The target is uridylate kinase from Nitratidesulfovibrio vulgaris: MSELKYKRVLLKLSGEALAGENKFGIDPATVSKICHEIADVVDMGLQVALVIGGGNIFRGLSSSAKGMDRSSADYMGMLATVLNALAVQDALEKLGHPTRVLSAITMQEVCEPYIRRRAERHLEKGRVVICAAGTGNPYFTTDTAAALRGMELKCEAIIKATKVDGVYDKDPMKHDDAVLFPRLTYVETLQRKLGVMDSTAITLAMENEVPIIVCNMFKGSIKRVVCGEEVGTIVQGG

The starting design is a 68-residue minibinder: QKKINIDLSGFSKKRQKYMRPLIYLANFTFEGDIEKYKGFTFEELLEELIKSFGFDPSLLEKFRKAFQ

A model of the two together, with the target as the first chain:
């Protein structure tokens, strides 16, 4: 019998993860698998806020974006996150889980504008909230947006679901002897330049004493993490 | 240098604000095949864009309702 460790979490998903093995776009089977796991933890009473990247649709630094105005490329990246958010909303609602997409850029015909008080109210009512279009500011990453939204919504943890089991001393996809860190401090993470999140995101979490947990999105790890199991890597104060 | 251009003058300024980024994304996505989409309405272009990403048809329906 499992009990939740957290009341509210911010779950960060990469857009690339939604593609599964496809080079771009989404893989419906992958989206379904992730949404079933989210549905399970919501059924346990967890309040879930999501941030989803857009790299499966648009990568602003790709050669195809070369010659495009930087501001336009960044705003297209934000639009890509809105599209992914709407796809996940549709999948969750088909599973019977009311979901609200709240966007930092105005798209009132398809989603709500992001307003912190409304996001909090949705979460309190048991609705999933997807915060799209980052901060609305093209200079901030989706990781920074995830940290900011996690702090604003008073989430007790930021969970970054990735393709690997957690944070390693070197790339485990390239090195058989890569060693997983079960625990790191914020300062260690910044000093060693470990690939958890960008330094702005880590600093925001540190200042607010919110742990960052990195786990594998494909091994049922999200459910285990929110139940207090030591899976993946936890980044917190010393 | 050729780009997909859609006449947006029949749409409200509010709608044009989000339609323009979608047209930019379509120009990026279909860069090597622009001539195929000349003469398309916005709705036709959006349908092709959504299909190209593999999204469920229900997403397209959500957008169609937003334009009515």
């Amino acid at each position: 019998m499992s009990e939740l460790k957290y009341k509210r979490v911010l779950l960060k998903l990469s857009g690339e993860a939604l593609a599964g093995e496809n080079k771009f776009g989404i893989d419906p089977a992958t989206v379904s698998k992730i949404c079933h796991e989210i549905a399970d933890v919501v059924d346990m009473g967890l309040q879930v806020a999501l941030v989803i990247g857009g790299g499966n649709i648009f990568r602003g630094l790709s050669s195809s974006a070369k010659g495009m105005d930087r501001s336009s490329a960044d705003y297209m990246g934000m639009l890509a996150t809105v599209l992914n958010a709407l796809a996940v909303q549709d999948a969750l609602e088909k599973l019977g889980h009311p979901t609200r997409v709240l966007s930092a850029i105005t798209m009132q015909e398809v989603c709500e504008p992001y307003i912190r008080r409304r996001a909090e109210r949705h979460l309190e009512k048991g609705r999933v909230v997807i915060c799209a279009a980052g901060t609305g500011n093209p200079y901030f990453t989706t990781d920074t947006a995830a940290a900011l939204r996690g702090m604003e919504l008073k989430c007790e943890a930021i969970i970054k679901a990735t393709k690997v089991d957690g944070v390693y001393d070197k790339d485990p996809m390239k090195h058989d002897d890569a060693v997983l860190f079960p625990r790191l401090t914020y300062v260690e993470t910044l000093q060693r330049k470990l690939g958890v999140m960008d330094s702005t995101a880590i600093t925001l979490a540190m200042e607010n004493e919110v742990p960052i947990i990195v786990c594998n999105m494909f091994k049922g790890s999200i459910k285990r993490v929110v139940c207090g199991e030591e899976v993946g890597t936890i980044v917190q104060g010393g | 240098q050729k780009k997909i251009n859609i006449d947006l003058s029949g749409f409200s300024k509010k709608r044009q604000k989000y339609m323009r980024p979608l047209i930019y994304l379509a120009n990026f996505t279909f860069e090597g095949d622009i001539e195929k989409y000349k003469g398309f309405t916005f709705e036709e272009l959006l349908e092709e864009l959504i299909k190209s990403f593999g999204f469920d048809p229900s997403l397209l329906e959500k957008f169609r309702k937003a334009f009515q």

The site on the target combines a largely greasy helical surface, including M76, L79, L83, L86 and A87, with loops carrying F24, I26, I57, F58, M107 and V110. The acidic D90 and E109 also lie there. Every structure and binding effect we will discuss is a prediction, plausible but unmeasured.

## Mutant 1: positions 55, 59 and 62

We begin with F to Y at position 55, L to F at position 59 and K to Q at position 62. Predicted affinity decreases. Originally, the binder's loop residue F55 nestles among the target's I26, I57, L83 and A87, while in helix 3, L59 meets target L86 and K62 hydrogen-bonds to target Q89. An added hydroxyl or a bulkier ring might fit badly here, but the mutant has no reliable docked structure, and we cannot separate the substitutions.

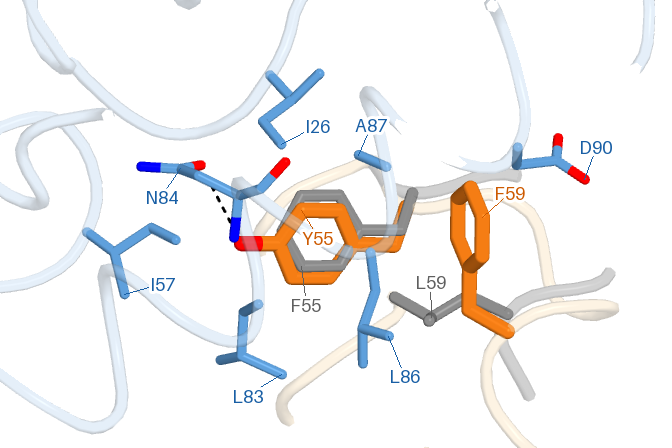
F to Y at 55 and L to F at 59 near target I26, I57, L83 and L86, with old side chains gray, new ones orange and target residues blue. Dashes in these pictures mark polar contacts in a single prediction; the discussion ignores those that don't recur across predictions.

## Mutant 2: positions 18, 55 and 56

Next come Y to R at position 18, F to D at position 55 and D to A at position 56. The calculation disfavors the combination and cannot place it with confidence. In the starting binder, Y18 of helix 1 lies against target M107 and E109, and D56 forms a salt bridge with target K94. Putting a charge in F55's greasy surroundings is one plausible cost among several.

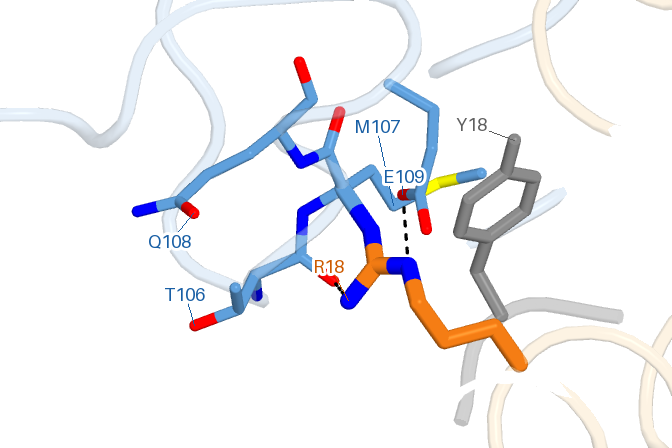
Y to R at 18, beside target M107 and E109.

## Mutant 3: position 55

Now we take F to V at position 55 alone, which is predicted to diminish binding. The binding geometry is again uncertain. Valine is hydrophobic, so greasiness by itself seems insufficient: this short, branched side chain probably cannot reach far enough toward target I26 and L83.

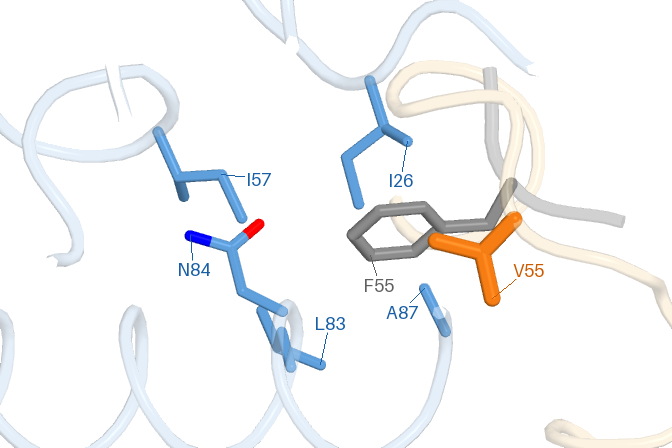
F to V at 55, among target I26, I57, L83 and A87.

## Mutant 4: positions 24, 50 and 59

With Y to H at position 24, I to M at position 50 and L to K at position 59, predicted affinity decreases. Beforehand, the binder's Y24 rests on target M76, and its I50 makes no lasting contact. Lysine at 59 would bring a charge up to the target's nonpolar L86, though without a trustworthy model that is only a suspicion.

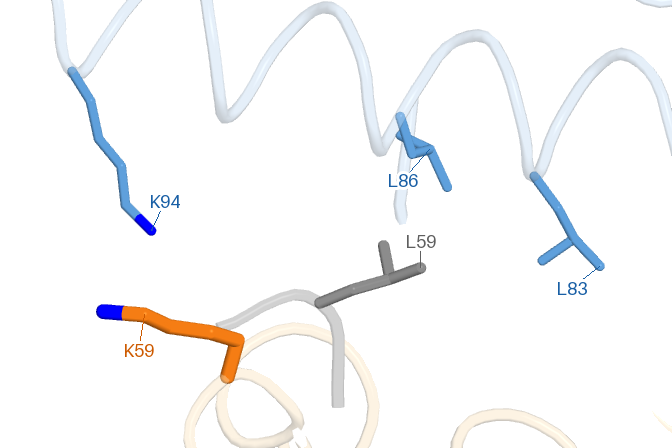
L to K at 59 near target L83, L86 and K94, with the mutant overlaid on the earlier design's pose.

## Mutant 5: position 25

L to M at position 25 leaves predicted affinity essentially unchanged, so we keep leucine. From helix 1, it contacts target I57, F58, M76 and L79. Methionine trades F58 for L83, and the binder's Y18 slips off target E109. This patch apparently accepts either hydrophobic chain.

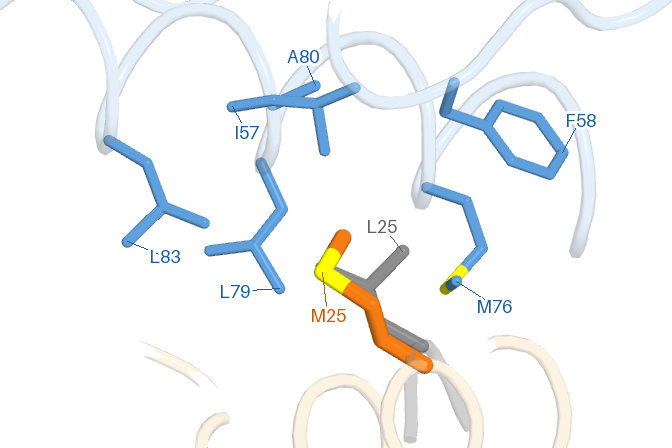
L to M at 25, among target I57, F58, M76, L79 and L83.

## Mutant 6: position 52

S to Y at position 52 is favored by the calculation and gives us a new best design so far. The serine, in helix 2, only grazes target F24, and the tyrosine holds no consistent contact. Elsewhere, the binder's Y18 gains target T106, while its F28 loses target S64 and its S58 and K62 lose hydrogen bonds to target K94 and Q89. These contacts do not explain the gain.

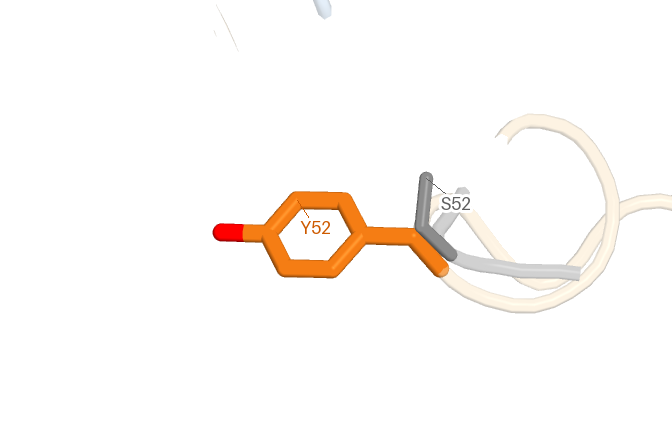
S to Y at 52, with no target residue near enough to draw.

## Mutant 7: positions 14, 22 and 55

On that background we make K to A at position 14, L to V at position 22 and F to N at position 55. Predicted affinity decreases sharply, and no dependable complex emerges. The binder's K14 only brushes the target, but its L22 sits against target L79. Shortening that leucine while making position 55 polar probably weakens the hydrophobic contact in both places.

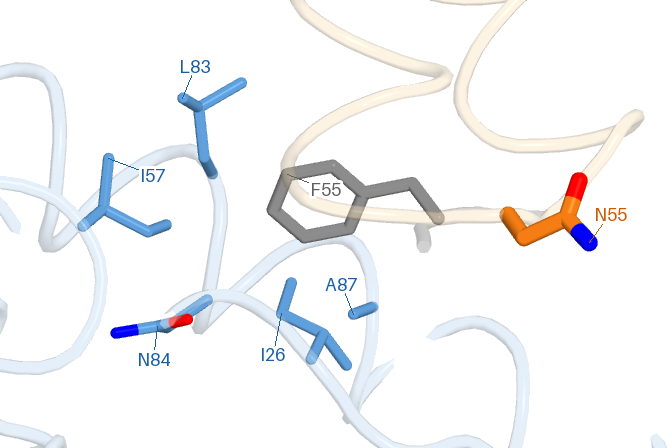
F to N at 55, facing target I26, I57, L83 and A87.

## Mutant 8: positions 22, 31 and 63

Here we have L to I at position 22, E to D at position 31 and F to T at position 63. The set is strongly disfavored by the calculation, which leaves its placement unresolved. The binder's E31 is peripheral, whereas its F63, in helix 3, spans target L83, L86 and V110. Small, polar threonine could hardly cover that surface, making it the likeliest culprit, although it is not isolated here.

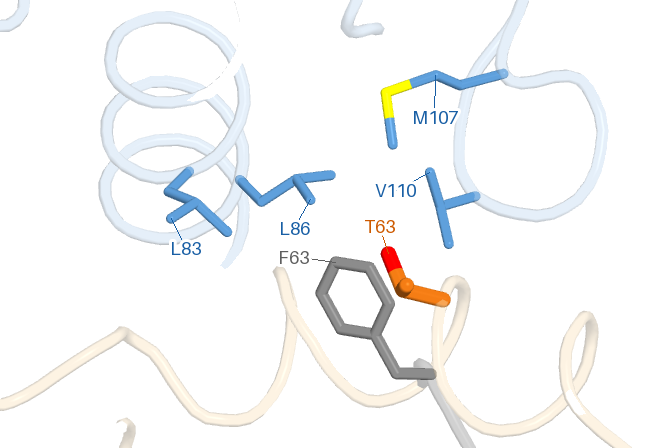
F to T at 63 near target L83, L86, M107 and V110, with the mutant superimposed on the earlier design's pose.

## Mutant 9: position 31

For E to Q at position 31, the calculation shows no clear preference, and glutamate stays. This loop residue just skims target K66, and glutamine finds no regular partner. The binder's Y24 picks up target M68, and its K62 regains the hydrogen bond to target Q89, without evident benefit. The charge at 31 seems dispensable here.

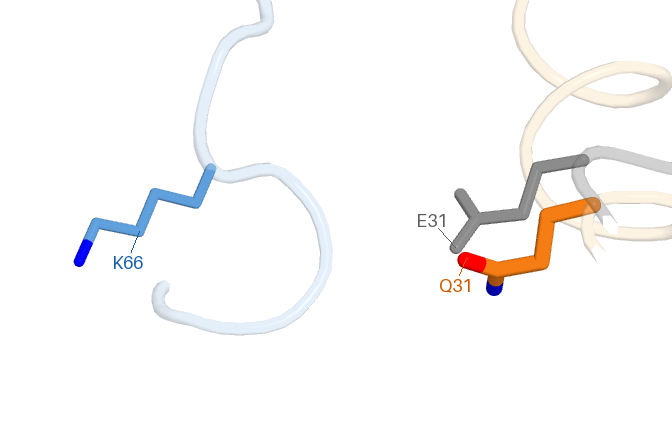
E to Q at 31, near target K66.

## Mutant 10: positions 14, 28 and 56

Consider K to Y at position 14, F to Y at position 28 and D to P at position 56. Together they are predicted to boost binding, and we carry all three forward.

In helix 1, Y14 lies against target E109 and hydrogen-bonds to it, where lysine hardly made contact. The binder's Y28 keeps the ring against target F58 and M68, loses S63 and adds a hydrogen bond to S62. In the binder's loop, D56 paired with target K94 but sat close to the like-charged D90. Proline gives up both the attraction and the repulsion, settles against target A87 and D90, and may stiffen the loop. Any of these could contribute.

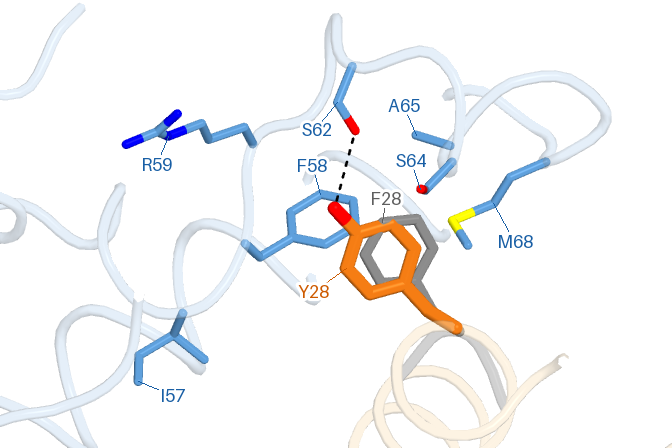
F to Y at 28, beside target F58, S62 and M68.

## Mutant 11: position 24

With Y to D at position 24, predicted affinity increases greatly, and this becomes the best design so far. The tyrosine, in helix 1, touches target S72 and M76, while aspartate touches only M76. No new contact accounts for the gain. Losing the bulky ring may ease the fit, or the negative charge may help at longer range.

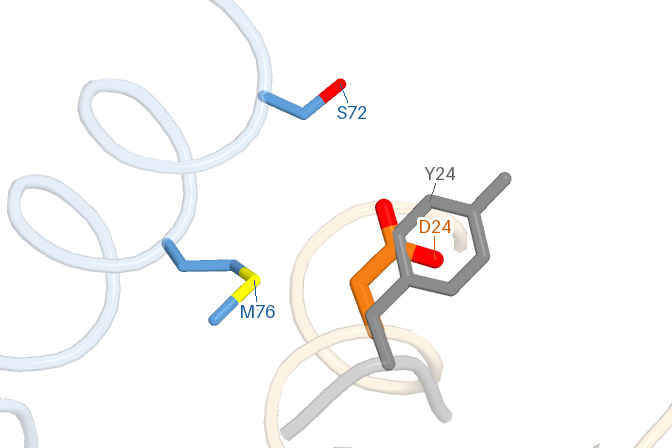
Y to D at 24, next to target S72 and M76.

## Mutant 12: position 55

F to L at position 55 has little effect on predicted binding, so phenylalanine remains for now. Leucine keeps target I26 and L83 but lets go of I57 and A87, and a salt bridge from binder E31 to target K66 disappears. Compare this with valine: leucine's extra reach appears sufficient, with no need for a ring.

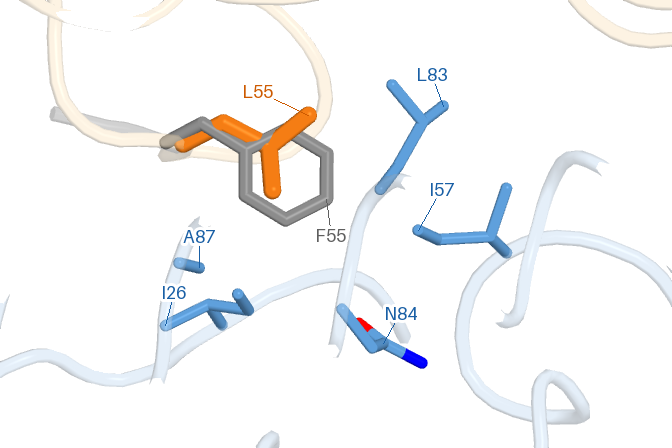
F to L at 55, among target I26, I57, L83 and A87.

## Mutant 13: position 24

D to A at position 24 is predicted to diminish binding, and we retain aspartate. Both residues contact target M76, although farther away the binder's R15 loses its salt bridge to target E109. If being smaller than tyrosine were all that mattered, alanine should serve. The carboxylate itself probably contributes, though we see no charged partner for it.

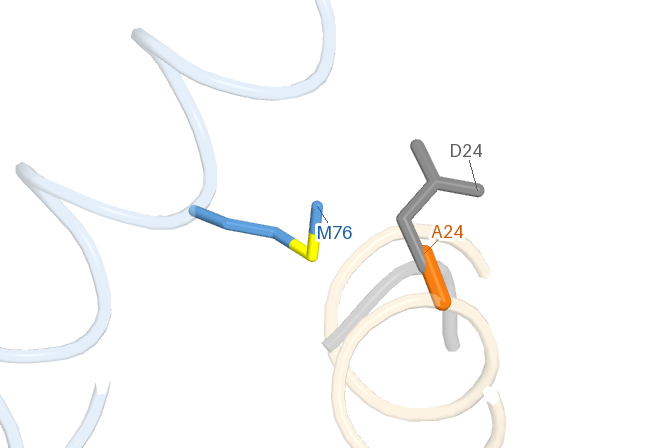
D to A at 24, beside target M76.

## Mutant 14: positions 21, 55 and 66

We now combine P to A at position 21, F to L at position 55 and A to S at position 66. The calculation favors this mutant, which becomes the best design so far.

Each new residue actually touches less. Binder A21 keeps target Y75 but loses L79, binder L55 holds only target L83, and binder S66 merely grazes target E109. Yet the binder's K17, Y18 and K65 gain contacts with target Y75, V110 and E109, respectively. Removing a proline from helix 1 may let it seat better. Leucine at 55 was neutral alone, which points toward the other substitutions or the combination.

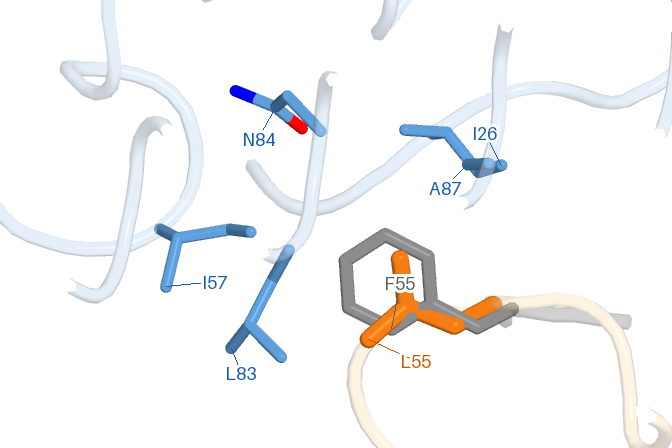
F to L at 55, with target I26, I57, L83 and A87 around it.

## Mutant 15: position 63

When we make F to L at position 63, predicted affinity decreases. Phenylalanine here covers target L83, L86, M107 and V110, while leucine reaches only V110. The binder's S66 moves against target E109, but its R15, Y18 and L25 lose packing with target E109, V110 and M76. So the exchange tolerated at 55 is costly at 63, presumably because this wider patch needs a broad ring.

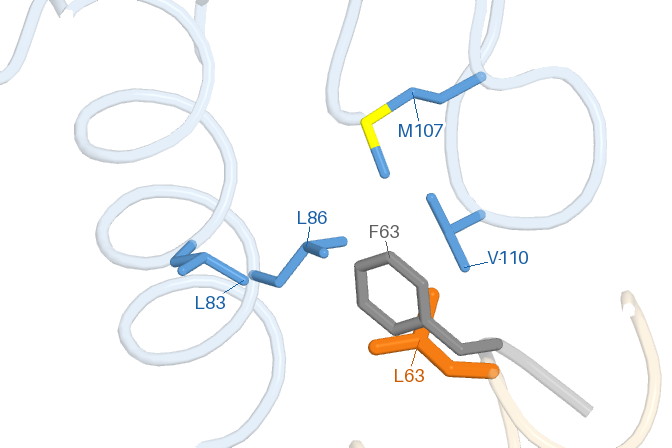
F to L at 63, facing target L83, L86, M107 and V110.

## Mutant 16: positions 15, 20 and 22

R to K at position 15, R to Q at position 20 and L to I at position 22 leave predicted affinity about level and are not adopted. In helix 1, lysine preserves the salt bridge to target E109, isoleucine still meets target L79, and position 20 stays out of contact. The binder's Y14 also gains target Q108. Isoleucine's acceptance here strengthens our suspicion of threonine in mutant 8.

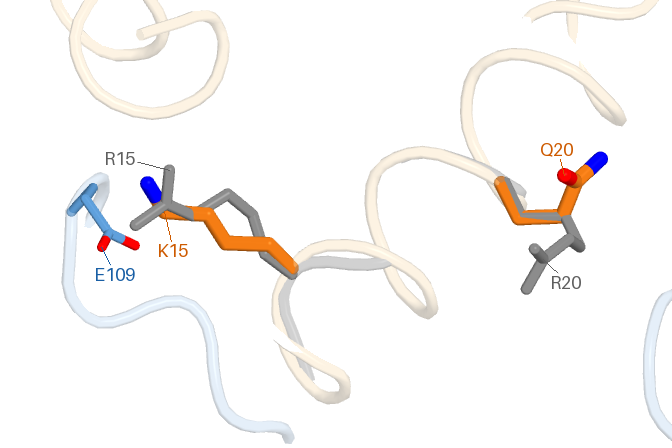
R to K at 15 and R to Q at 20, shown with target E109.

## Mutant 17: position 59

L to V at position 59 is neither favored nor disfavored by the calculation, and leucine stays. Valine maintains the contact with target L86, and the binder's A21 picks up target L79. A shorter hydrophobic side chain seems adequate at this point on helix 3.

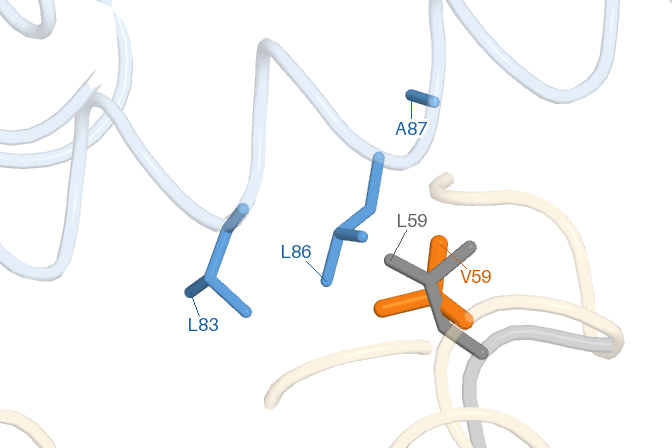
L to V at 59, near target L83, L86 and A87.

## Mutant 18: positions 15, 46 and 47

With R to K at position 15, L to F at position 46 and E to K at position 47, predicted binding hardly moves, and none is kept. Binder K15 stays against target E109, though without the salt bridge. From helix 2, F46 newly reaches target L83, while K47 remains off the interface. The binder's Y18 loses target V110, so gains and losses may cancel.

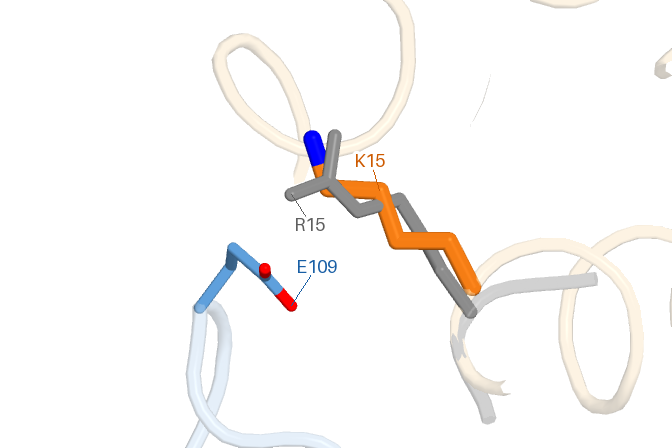
R to K at 15, beside target E109.

## What the target wants

The best design overall is mutant 14, with a confidently modelled interface and a predicted affinity far above that of the start: QKKINIDLSGFSKYRQKYMRALIDLANYTFEGDIEKYKGFTFEELLEELIKYFGLPPSLLEKFRKSFQ

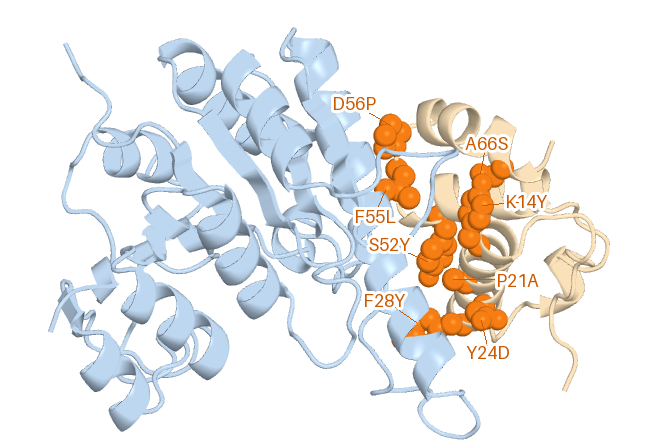
The final complex, with the target pale blue, the binder pale orange and side chains that differ from the start as orange spheres.

This binder carries Y14, A21, D24, Y28, Y52, L55, P56 and S66 as its substitutions. The predictions favor a hydrophobic center, with the binder's F63 spanning target L83, L86, M107 and V110. They accept leucine or phenylalanine at binder position 55, leucine or methionine at 25, leucine or isoleucine at 22, and leucine or valine at 59. The binder's F53, never varied, lies against target F24 and I57 and makes a backbone hydrogen bond to I26.

Around that center, the calculation prefers aspartate at binder position 24 and tyrosine at 52, which rests on target F24 in the final model. Tyrosines at 14 and 28 and proline at 56 are favored as a group, as are alanine at 21 and serine at 66 alongside L55. The target's E109 is met by a positive side chain at binder position 15 and a hydrogen bond from binder Y18.

The predictions argue against shrinking F63, shortening position 55 to valine, and replacing D24 with alanine or tyrosine. Polar or charged residues at 55, 59 and 63 also look best avoided, although we saw those only in combination with other substitutions.